Engineer: Which surface of the target does the binder cover?

Analyst: It covers the edge of a beta sheet, a neighbouring helix and nearby loops of an ACT domain-containing protein from Rhizobium ruizarguesonis.

Engineer: The target sequence is: MVGVILKRQHGEYAIAQLPVLSPIPSWCDGDGFVSVSRGADELSVICLKNRVPARVTSEGDWACFKLEGPISPNESGSIHSIVGQVAENGIEVFVVSTFGGEYIFVRNRDAAASIDCLMAAGHHVT

The starting minibinder, 64 residues long, is: MTLEELRAQALRVARRFAEEGGAPLEAEVRVDPEARSATVRGRVGRLRLTVTANDNNTTLRVVR

Backbone model:
């Protein structure tokens, strides 16, 4: 098992749901992580919660952790050791992987328990 | 990426998760040409996972 360094990102995130044929909303752009995914039934937007208009259906209060890399630069981290350990403790978790990085999300109410699980598994959280 | 490459990407993530977890993957794969996405829905042990790959990102969601 390879430990990784995770950095808690500032702010609270939301997942906003828009009709599948919606244009990408300009309100999602800004600081922090932004993800836009068009699926079969919806346009899904992840961004800082305070940018989501009140009229837009959203699921809020997600804490975000960015994967910074392995503790040992010669080793690759295990996504199961990050996400599997958290999920086995009954915490809903999701990861968005881009070409440049991985972002792990848990509900804010689960952030402290998630940090405990991750540290117990040999990861560092900063 | 081609649709086939997106499908392979989603499967690779799901299979890697199962391998690292030491349990077999039971999964279904769907490809949506209009959304240009591939989705794997599966189970590894007690965990249910959904992997979605598109041209911009890959998302893994896990719940017990």
């Amino acid at each position: 098992m390879v430990g990784v360094i995770l950095k808690r990102q500032h702010g609270e995130y939301a997942i906003a749901q828009l009709p599948v044929l919606s244009p990408i909303p300009s309100w999602c752009d800004g600081d922090g992580f932004v993800s836009v995914s068009r699926g079969a039934d919806e346009l899904s937007v992840i961004c800082l919660k305070n940018r989501v208009p009140a009229r837009v259906t959203s699921e809020g209060d997600w804490a975000c952790f960015k994967l910074e890399g392995p503790i040992s630069p010669n080793e690759s981290g295990s996504i199961h050791s990050i996400v599997g350990q958290v999920a086995e403790n009954g915490i809903e978790v999701f990861v968005v992987s881009t070409f440049g990085g991985e972002y792990i999300f848990v509900r804010n109410r689960d952030a402290a328990a998630s940090i405990d699980c991750l540290m117990a598994a040999g990861h560092h959280v900063t | 990426m081609t649709l086939e490459e997106l499908r392979a990407q989603a499967l690779r993530v799901a299979r890697r998760f199962a391998e690292e977890g030491g349990a077999p993957l039971e999964a279904e794969v769907r490809v949506d040409p209009e959304a240009r996405s591939a989705t794997v829905r599966g189970r590894v042990g007690r965990l249910r996972l959904t992997v979605t790959a598109n041209d911009n990102n890959t998302t893994l969601r896990v719940v017990r």

What kind of evidence is there?

Analyst: Every structure and every shift in binding comes from computation, with nothing measured. Each candidate is compared with the parent, the best design so far.

Engineer: Take p.Val62Phe, in binder strand 4. The valine rests against target Val83 and Ala87, and its backbone hydrogen-bonds to that of target Val93. What happens?

Analyst: The candidate is far inferior by the score. No reliable bound arrangement emerges, so I can only infer that the ring is too bulky to fit against the target helix.

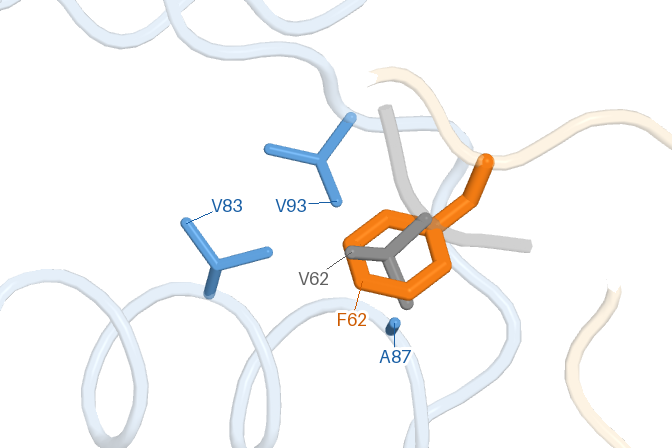
The p.Val62Phe site, with the old side chain gray, the new one orange, and target Val83, Ala87 and Val93 blue. In every panel, a dashed line is a polar contact in that particular model; the text follows the consensus of the predictions, so the two can differ.

Engineer: What about p.Leu47Phe, in strand 3, where leucine touches target Ala87 and Glu88?

Analyst: The predicted effect is negative, and the binder's placement becomes uncertain. A rigid ring may fit this helical surface less readily than leucine.

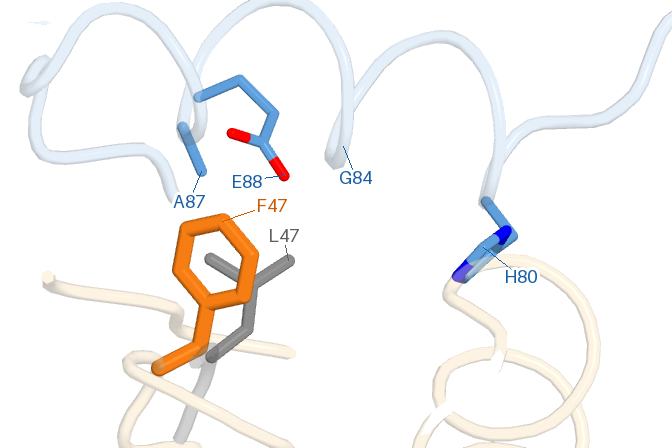
Mutation p.Leu47Phe beside target His80, Gly84, Ala87 and Glu88.

Engineer: Consider p.Asn54Thr with p.Arg64Pro. Binder Asn54, in strand 3, grazes target Ser37, while the terminal arginine hydrogen-bonds to the backbone of target Glu88.

Analyst: This candidate is superior by the score and becomes the parent. The threonine has no lasting contact, but proline lies against target Gly90, Ile91 and Glu92. Binder Thr59 picks up target Val96, while binder Arg46 and Leu47 let go of target Glu88. Proline's compact ring plausibly suits that loop, though neither mutation can be credited alone.

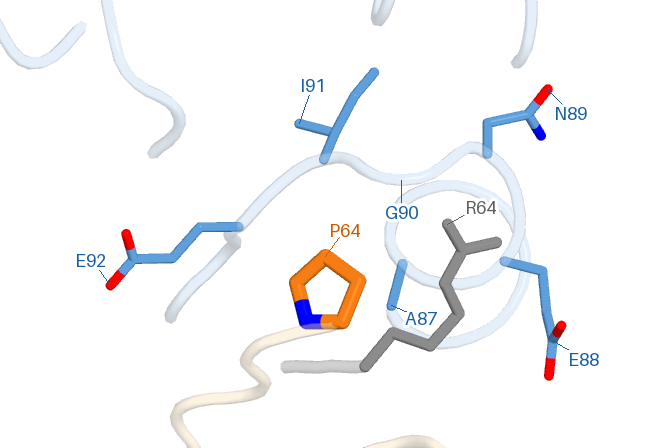
Mutation p.Arg64Pro with target residues Ala87 through Glu92.

Engineer: And p.Glu34Ile, at a binder loop position with no persistent target contact?

Analyst: The predicted effect is neutral, so the parent stays. Isoleucine finds no steady partner either, which probably explains the indifference.

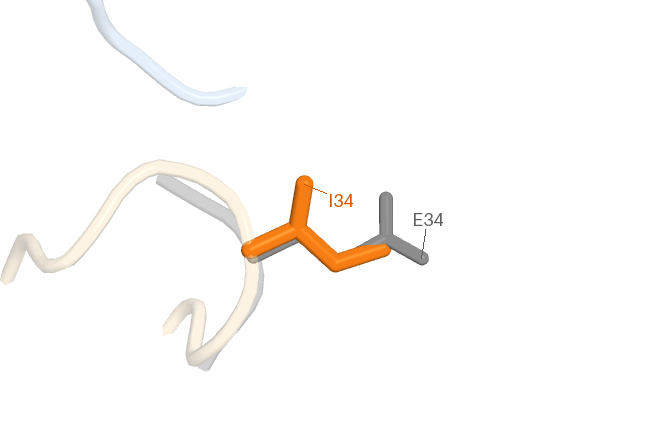
Mutation p.Glu34Ile, with no target residue near enough to draw.

Engineer: How about p.Leu47Ile with p.Pro64Ser? The leucine touches target Ala87, and the proline target Gly90, Ile91 and Glu92.

Analyst: By the score, the pair is far inferior. The complex cannot be modelled with confidence. Isoleucine's branching near the backbone, the loss of proline's ring, or both could be responsible.

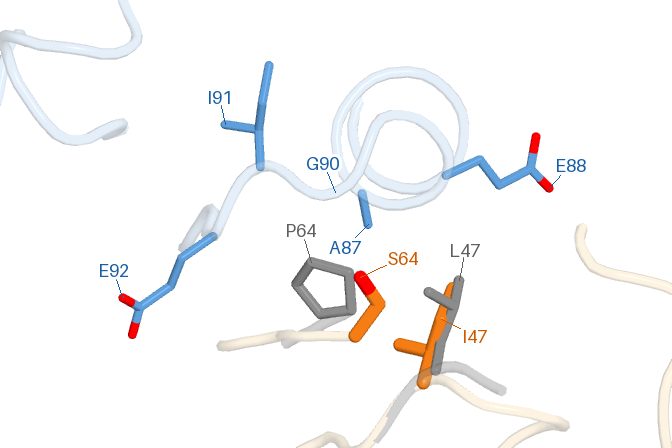
Mutations p.Leu47Ile and p.Pro64Ser near target Ala87, Glu88, Gly90, Ile91 and Glu92.

Engineer: Suppose p.Ala35Arg accompanies p.Pro64Tyr. The alanine, in a binder loop, meets target Gly39, and the proline covers target Gly90 through Glu92.

Analyst: The predicted effect is strongly negative, leaving no trustworthy picture of the contacts. Both mutations put large side chains against target loops, so crowding at either site is possible.

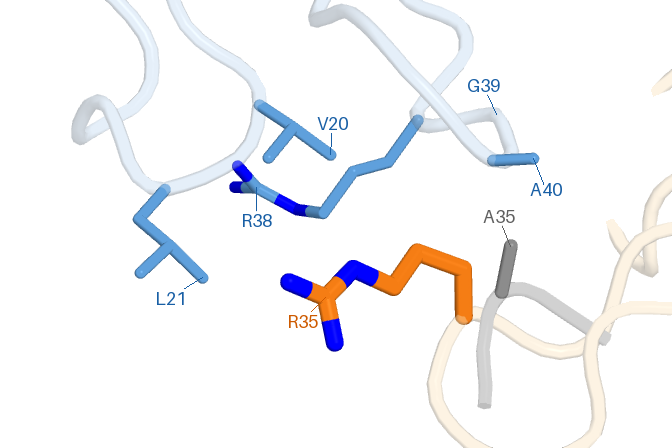
Mutation p.Ala35Arg near target Val20, Leu21, Arg38, Gly39 and Ala40.

Engineer: What does p.Asp32Ser do? This aspartate in strand 1 just brushes target Ala40.

Analyst: Its predicted effect is positive, and it is carried forward. Serine's contact is equally faint, but binder Arg30 now meets target Ala40, binder Ser37 meets target Gly39, and binder Arg41 forms a salt bridge with target Asp41. Removing the charge may let these neighbours settle closer.

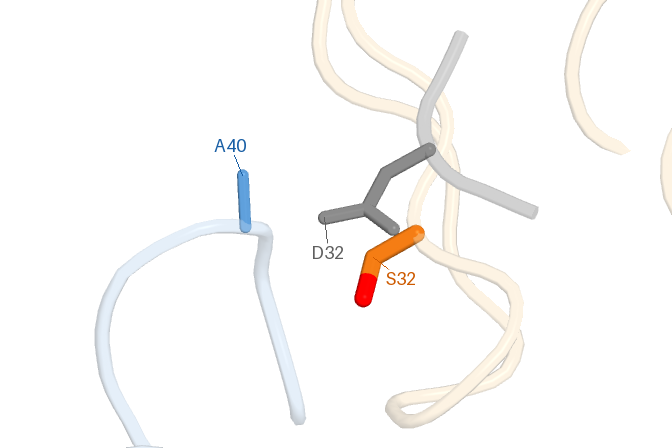
Mutation p.Asp32Ser beside target Ala40.

Engineer: Consider p.Asn57Tyr, in strand 4. The asparagine hydrogen-bonds to target Ser35, Ser37 and the Val36 backbone, and touches target Val96.

Analyst: That candidate is inferior by the score. Tyrosine lies against target Val36, Val96 and Thr98 without those hydrogen bonds, and binder Ser37 loses its bond to the target Arg38 backbone. Added packing apparently cannot replace a small amide's polar network.

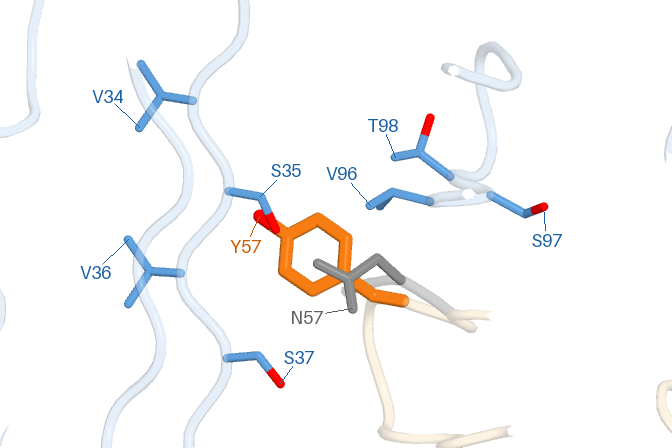
Mutation p.Asn57Tyr with target Ser35, Val36, Ser37, Val96 and Thr98.

Engineer: And p.Thr52Leu, in strand 3, where threonine only skims target Arg38 and Gly39?

Analyst: It is superior by the score, giving a new parent. Leucine settles on target Gly39, binder Ser32 on target Ala40, and binder Thr54 on target Ser37, although the contacts gained with p.Asp32Ser disappear. Glycine leaves its backbone exposed, and a longer nonpolar side chain probably covers it better.

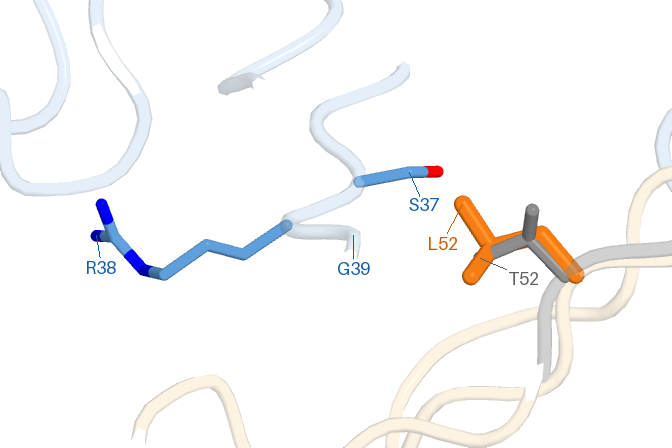
Mutation p.Thr52Leu facing target Ser37, Arg38 and Gly39.

Engineer: What about p.Ala35Lys? In this parent, the alanine sits against target Arg38 and Gly39.

Analyst: A large negative effect is predicted. Lysine keeps those contacts and reaches target Val20, but binder Ser37 and Asn57 lose their hydrogen bonds to the target backbone, and binder Thr54 leaves target Ser37. The long side chain may wedge the surfaces apart.

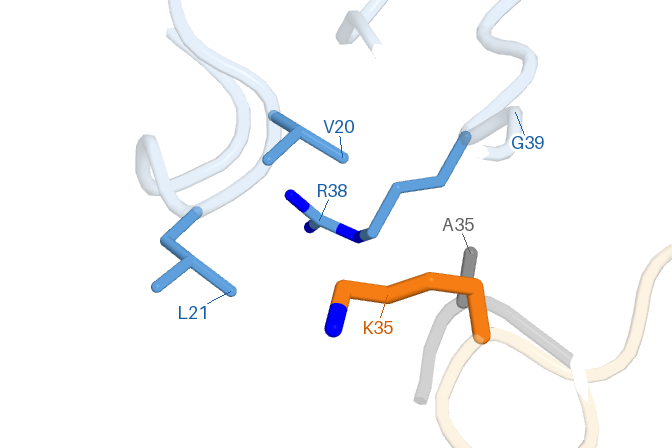
Mutation p.Ala35Lys among target Val20, Leu21, Arg38 and Gly39.

Engineer: How does p.Leu52Asp fare, replacing the leucine on target Gly39?

Analyst: It is inferior by the score. Aspartate holds no steady contact, and nearby binder contacts with target Ser37 and Arg38 are lost. A short, charged group likely prefers water to this patch.

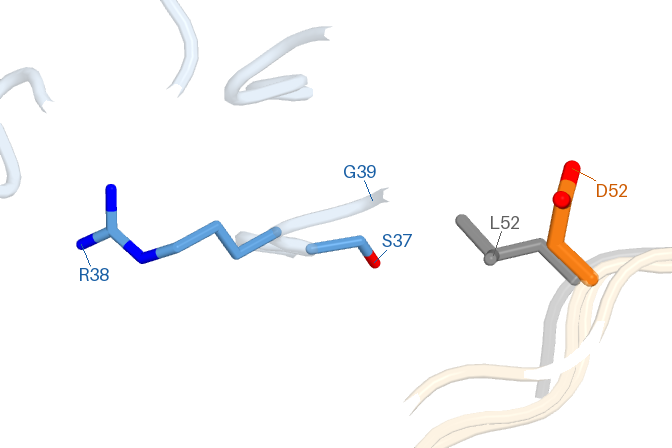
Mutation p.Leu52Asp facing target Ser37, Arg38 and Gly39.

Engineer: Take p.Arg16Lys, in binder helix 1, where arginine leans on target His80.

Analyst: The candidate is about level by the score and is not kept. Lysine touches the same histidine, suggesting that either long side chain serves.

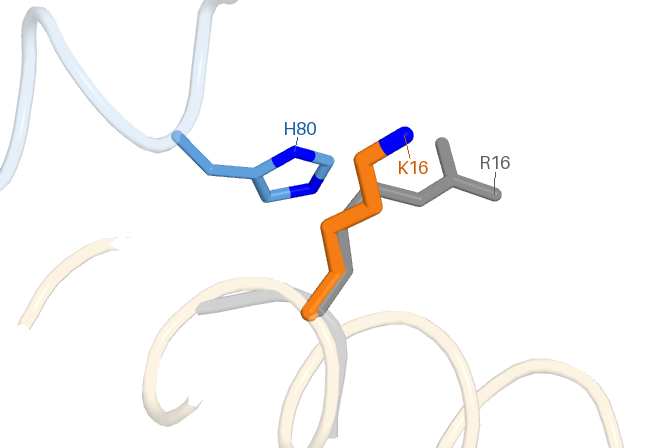
Mutation p.Arg16Lys beside target His80.

Engineer: What of p.Thr59His, in strand 4? The threonine contacts target Val96.

Analyst: Here the predicted effect is negative. Histidine keeps that contact and hydrogen-bonds to target Ser37, but binder Thr54 loses that serine, and binder Asn57 its bond to the target Val36 backbone. The ring seems to gain its partner at its neighbours' expense.

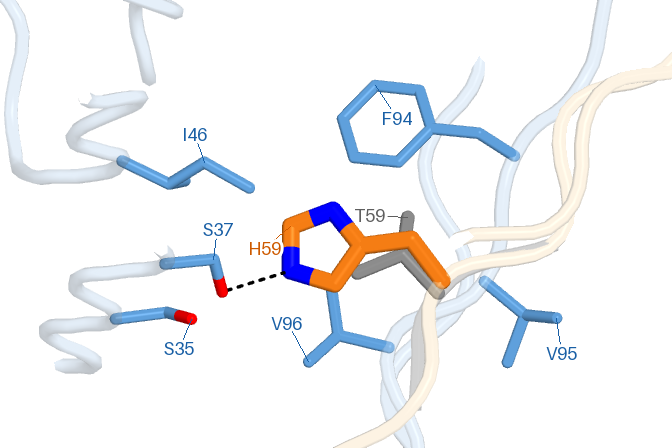
Mutation p.Thr59His with target Ser35, Ser37, Phe94 and Val96.

Engineer: And p.Leu60Tyr? This strand 4 leucine touches target Val95 and pairs with its backbone.

Analyst: The score marks it as inferior. Tyrosine preserves both interactions and reaches target Val83, while binder Glu20 trades its hydrogen bonds to target Ser78 and Ser81 for packing contacts. The extra bulk may nudge the binder's helix.

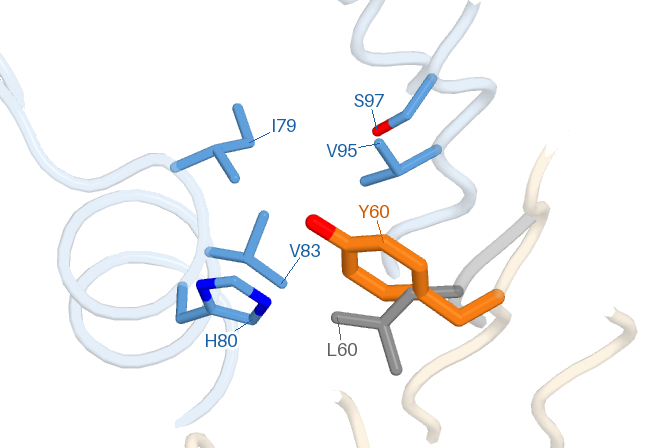
Mutation p.Leu60Tyr near target His80, Val83 and Val95.

Engineer: Consider p.Leu52Phe with p.Thr54Trp. The leucine rests on target Gly39, the threonine on target Ser37.

Analyst: Together they have a strongly negative predicted effect. Phenylalanine still covers target Gly39, and tryptophan spreads over target Val36, Ser37 and Arg38. Binder Arg46 regains its salt bridge with target Glu88, but binder Asn57 loses its hydrogen bonds. The rings probably disturb that polar network, though their separate roles are unresolved.

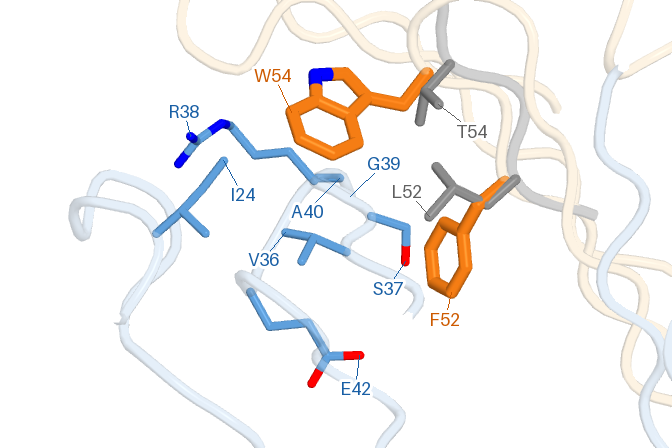
Mutations p.Leu52Phe and p.Thr54Trp with target Val36, Ser37, Arg38 and Gly39.

Engineer: What happens with p.Arg16Leu, at the arginine touching target His80?

Analyst: Essentially no change is predicted, and arginine stays. Leucine keeps the contact, so charge seems dispensable here. Binder Phe17 loses target His80, and binder Glu20 its hydrogen bonds; the contacts do not explain why that costs so little.

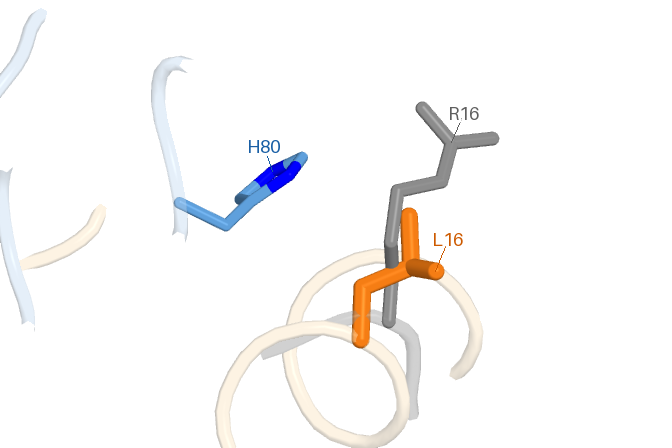
Mutation p.Arg16Leu beside target His80.

Engineer: And p.Leu60Pro, at the leucine that touches and pairs with target Val95?

Analyst: This candidate is far inferior by the score. Proline retains packing and a backbone hydrogen bond with that valine, but binder Phe17 loses target Gly84, and binder Ser37 its bond to target Arg38. Proline lacks an amide hydrogen and restricts the backbone, so it likely distorts the paired strand.

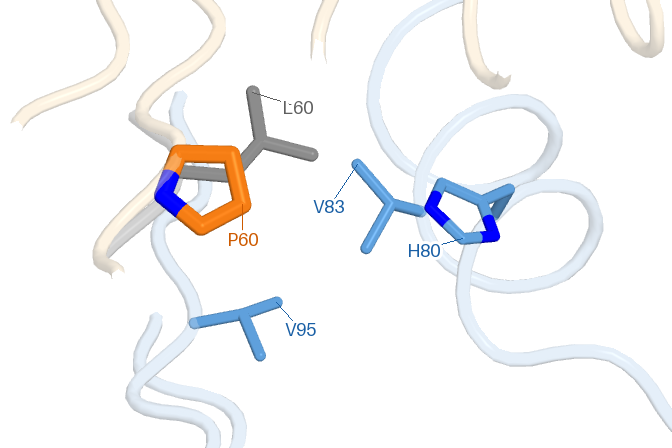
Mutation p.Leu60Pro near target His80, Val83 and Val95.

Engineer: Which design is best overall?

Analyst: The one carrying p.Asp32Ser, p.Thr52Leu, p.Asn54Thr and p.Arg64Pro. It is far superior to the start by the score, and its interface is predicted with confidence.

Its sequence is: MTLEELRAQALRVARRFAEEGGAPLEAEVRVSPEARSATVRGRVGRLRLTVLATDNNTTLRVVP

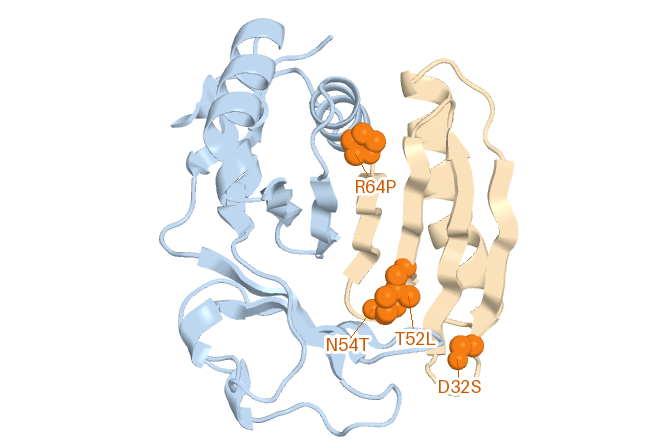
The whole final complex, with the target pale blue, the binder pale orange and side chains that differ from the start as orange spheres.

Engineer: So what does this target want from a binder?

Analyst: The predictions favor a strand that extends its sheet, with binder Thr58, Leu60 and Val62 pairing with target Ser97, Val95 and Val93. They prefer aliphatic side chains to the aromatics tried at binder positions 47, 60 and 62. Opposite target Ser35 and Ser37, they favor binder Asn57's small hydrogen-bonding amide, with compact neighbours at 54 and 59.

Around target Gly39 and Ala40, they favor binder leucine at 52, little alanine at 35, and serine over aspartate at 32. Binder Pro64 covers the target's Gly90 loop, although its evidence comes only from paired mutations. Binder Phe17 and Glu20 engage the target helix region, and binder Arg61 forms salt bridges with target Glu59 and Glu92, but no candidate varies them. Binder positions 16 and 34 tolerate the changes tried.

The predictions disfavor proline at binder position 60, a negative charge at 52, a long side chain at 35, and bulk that adds contacts while displacing nearby hydrogen bonds.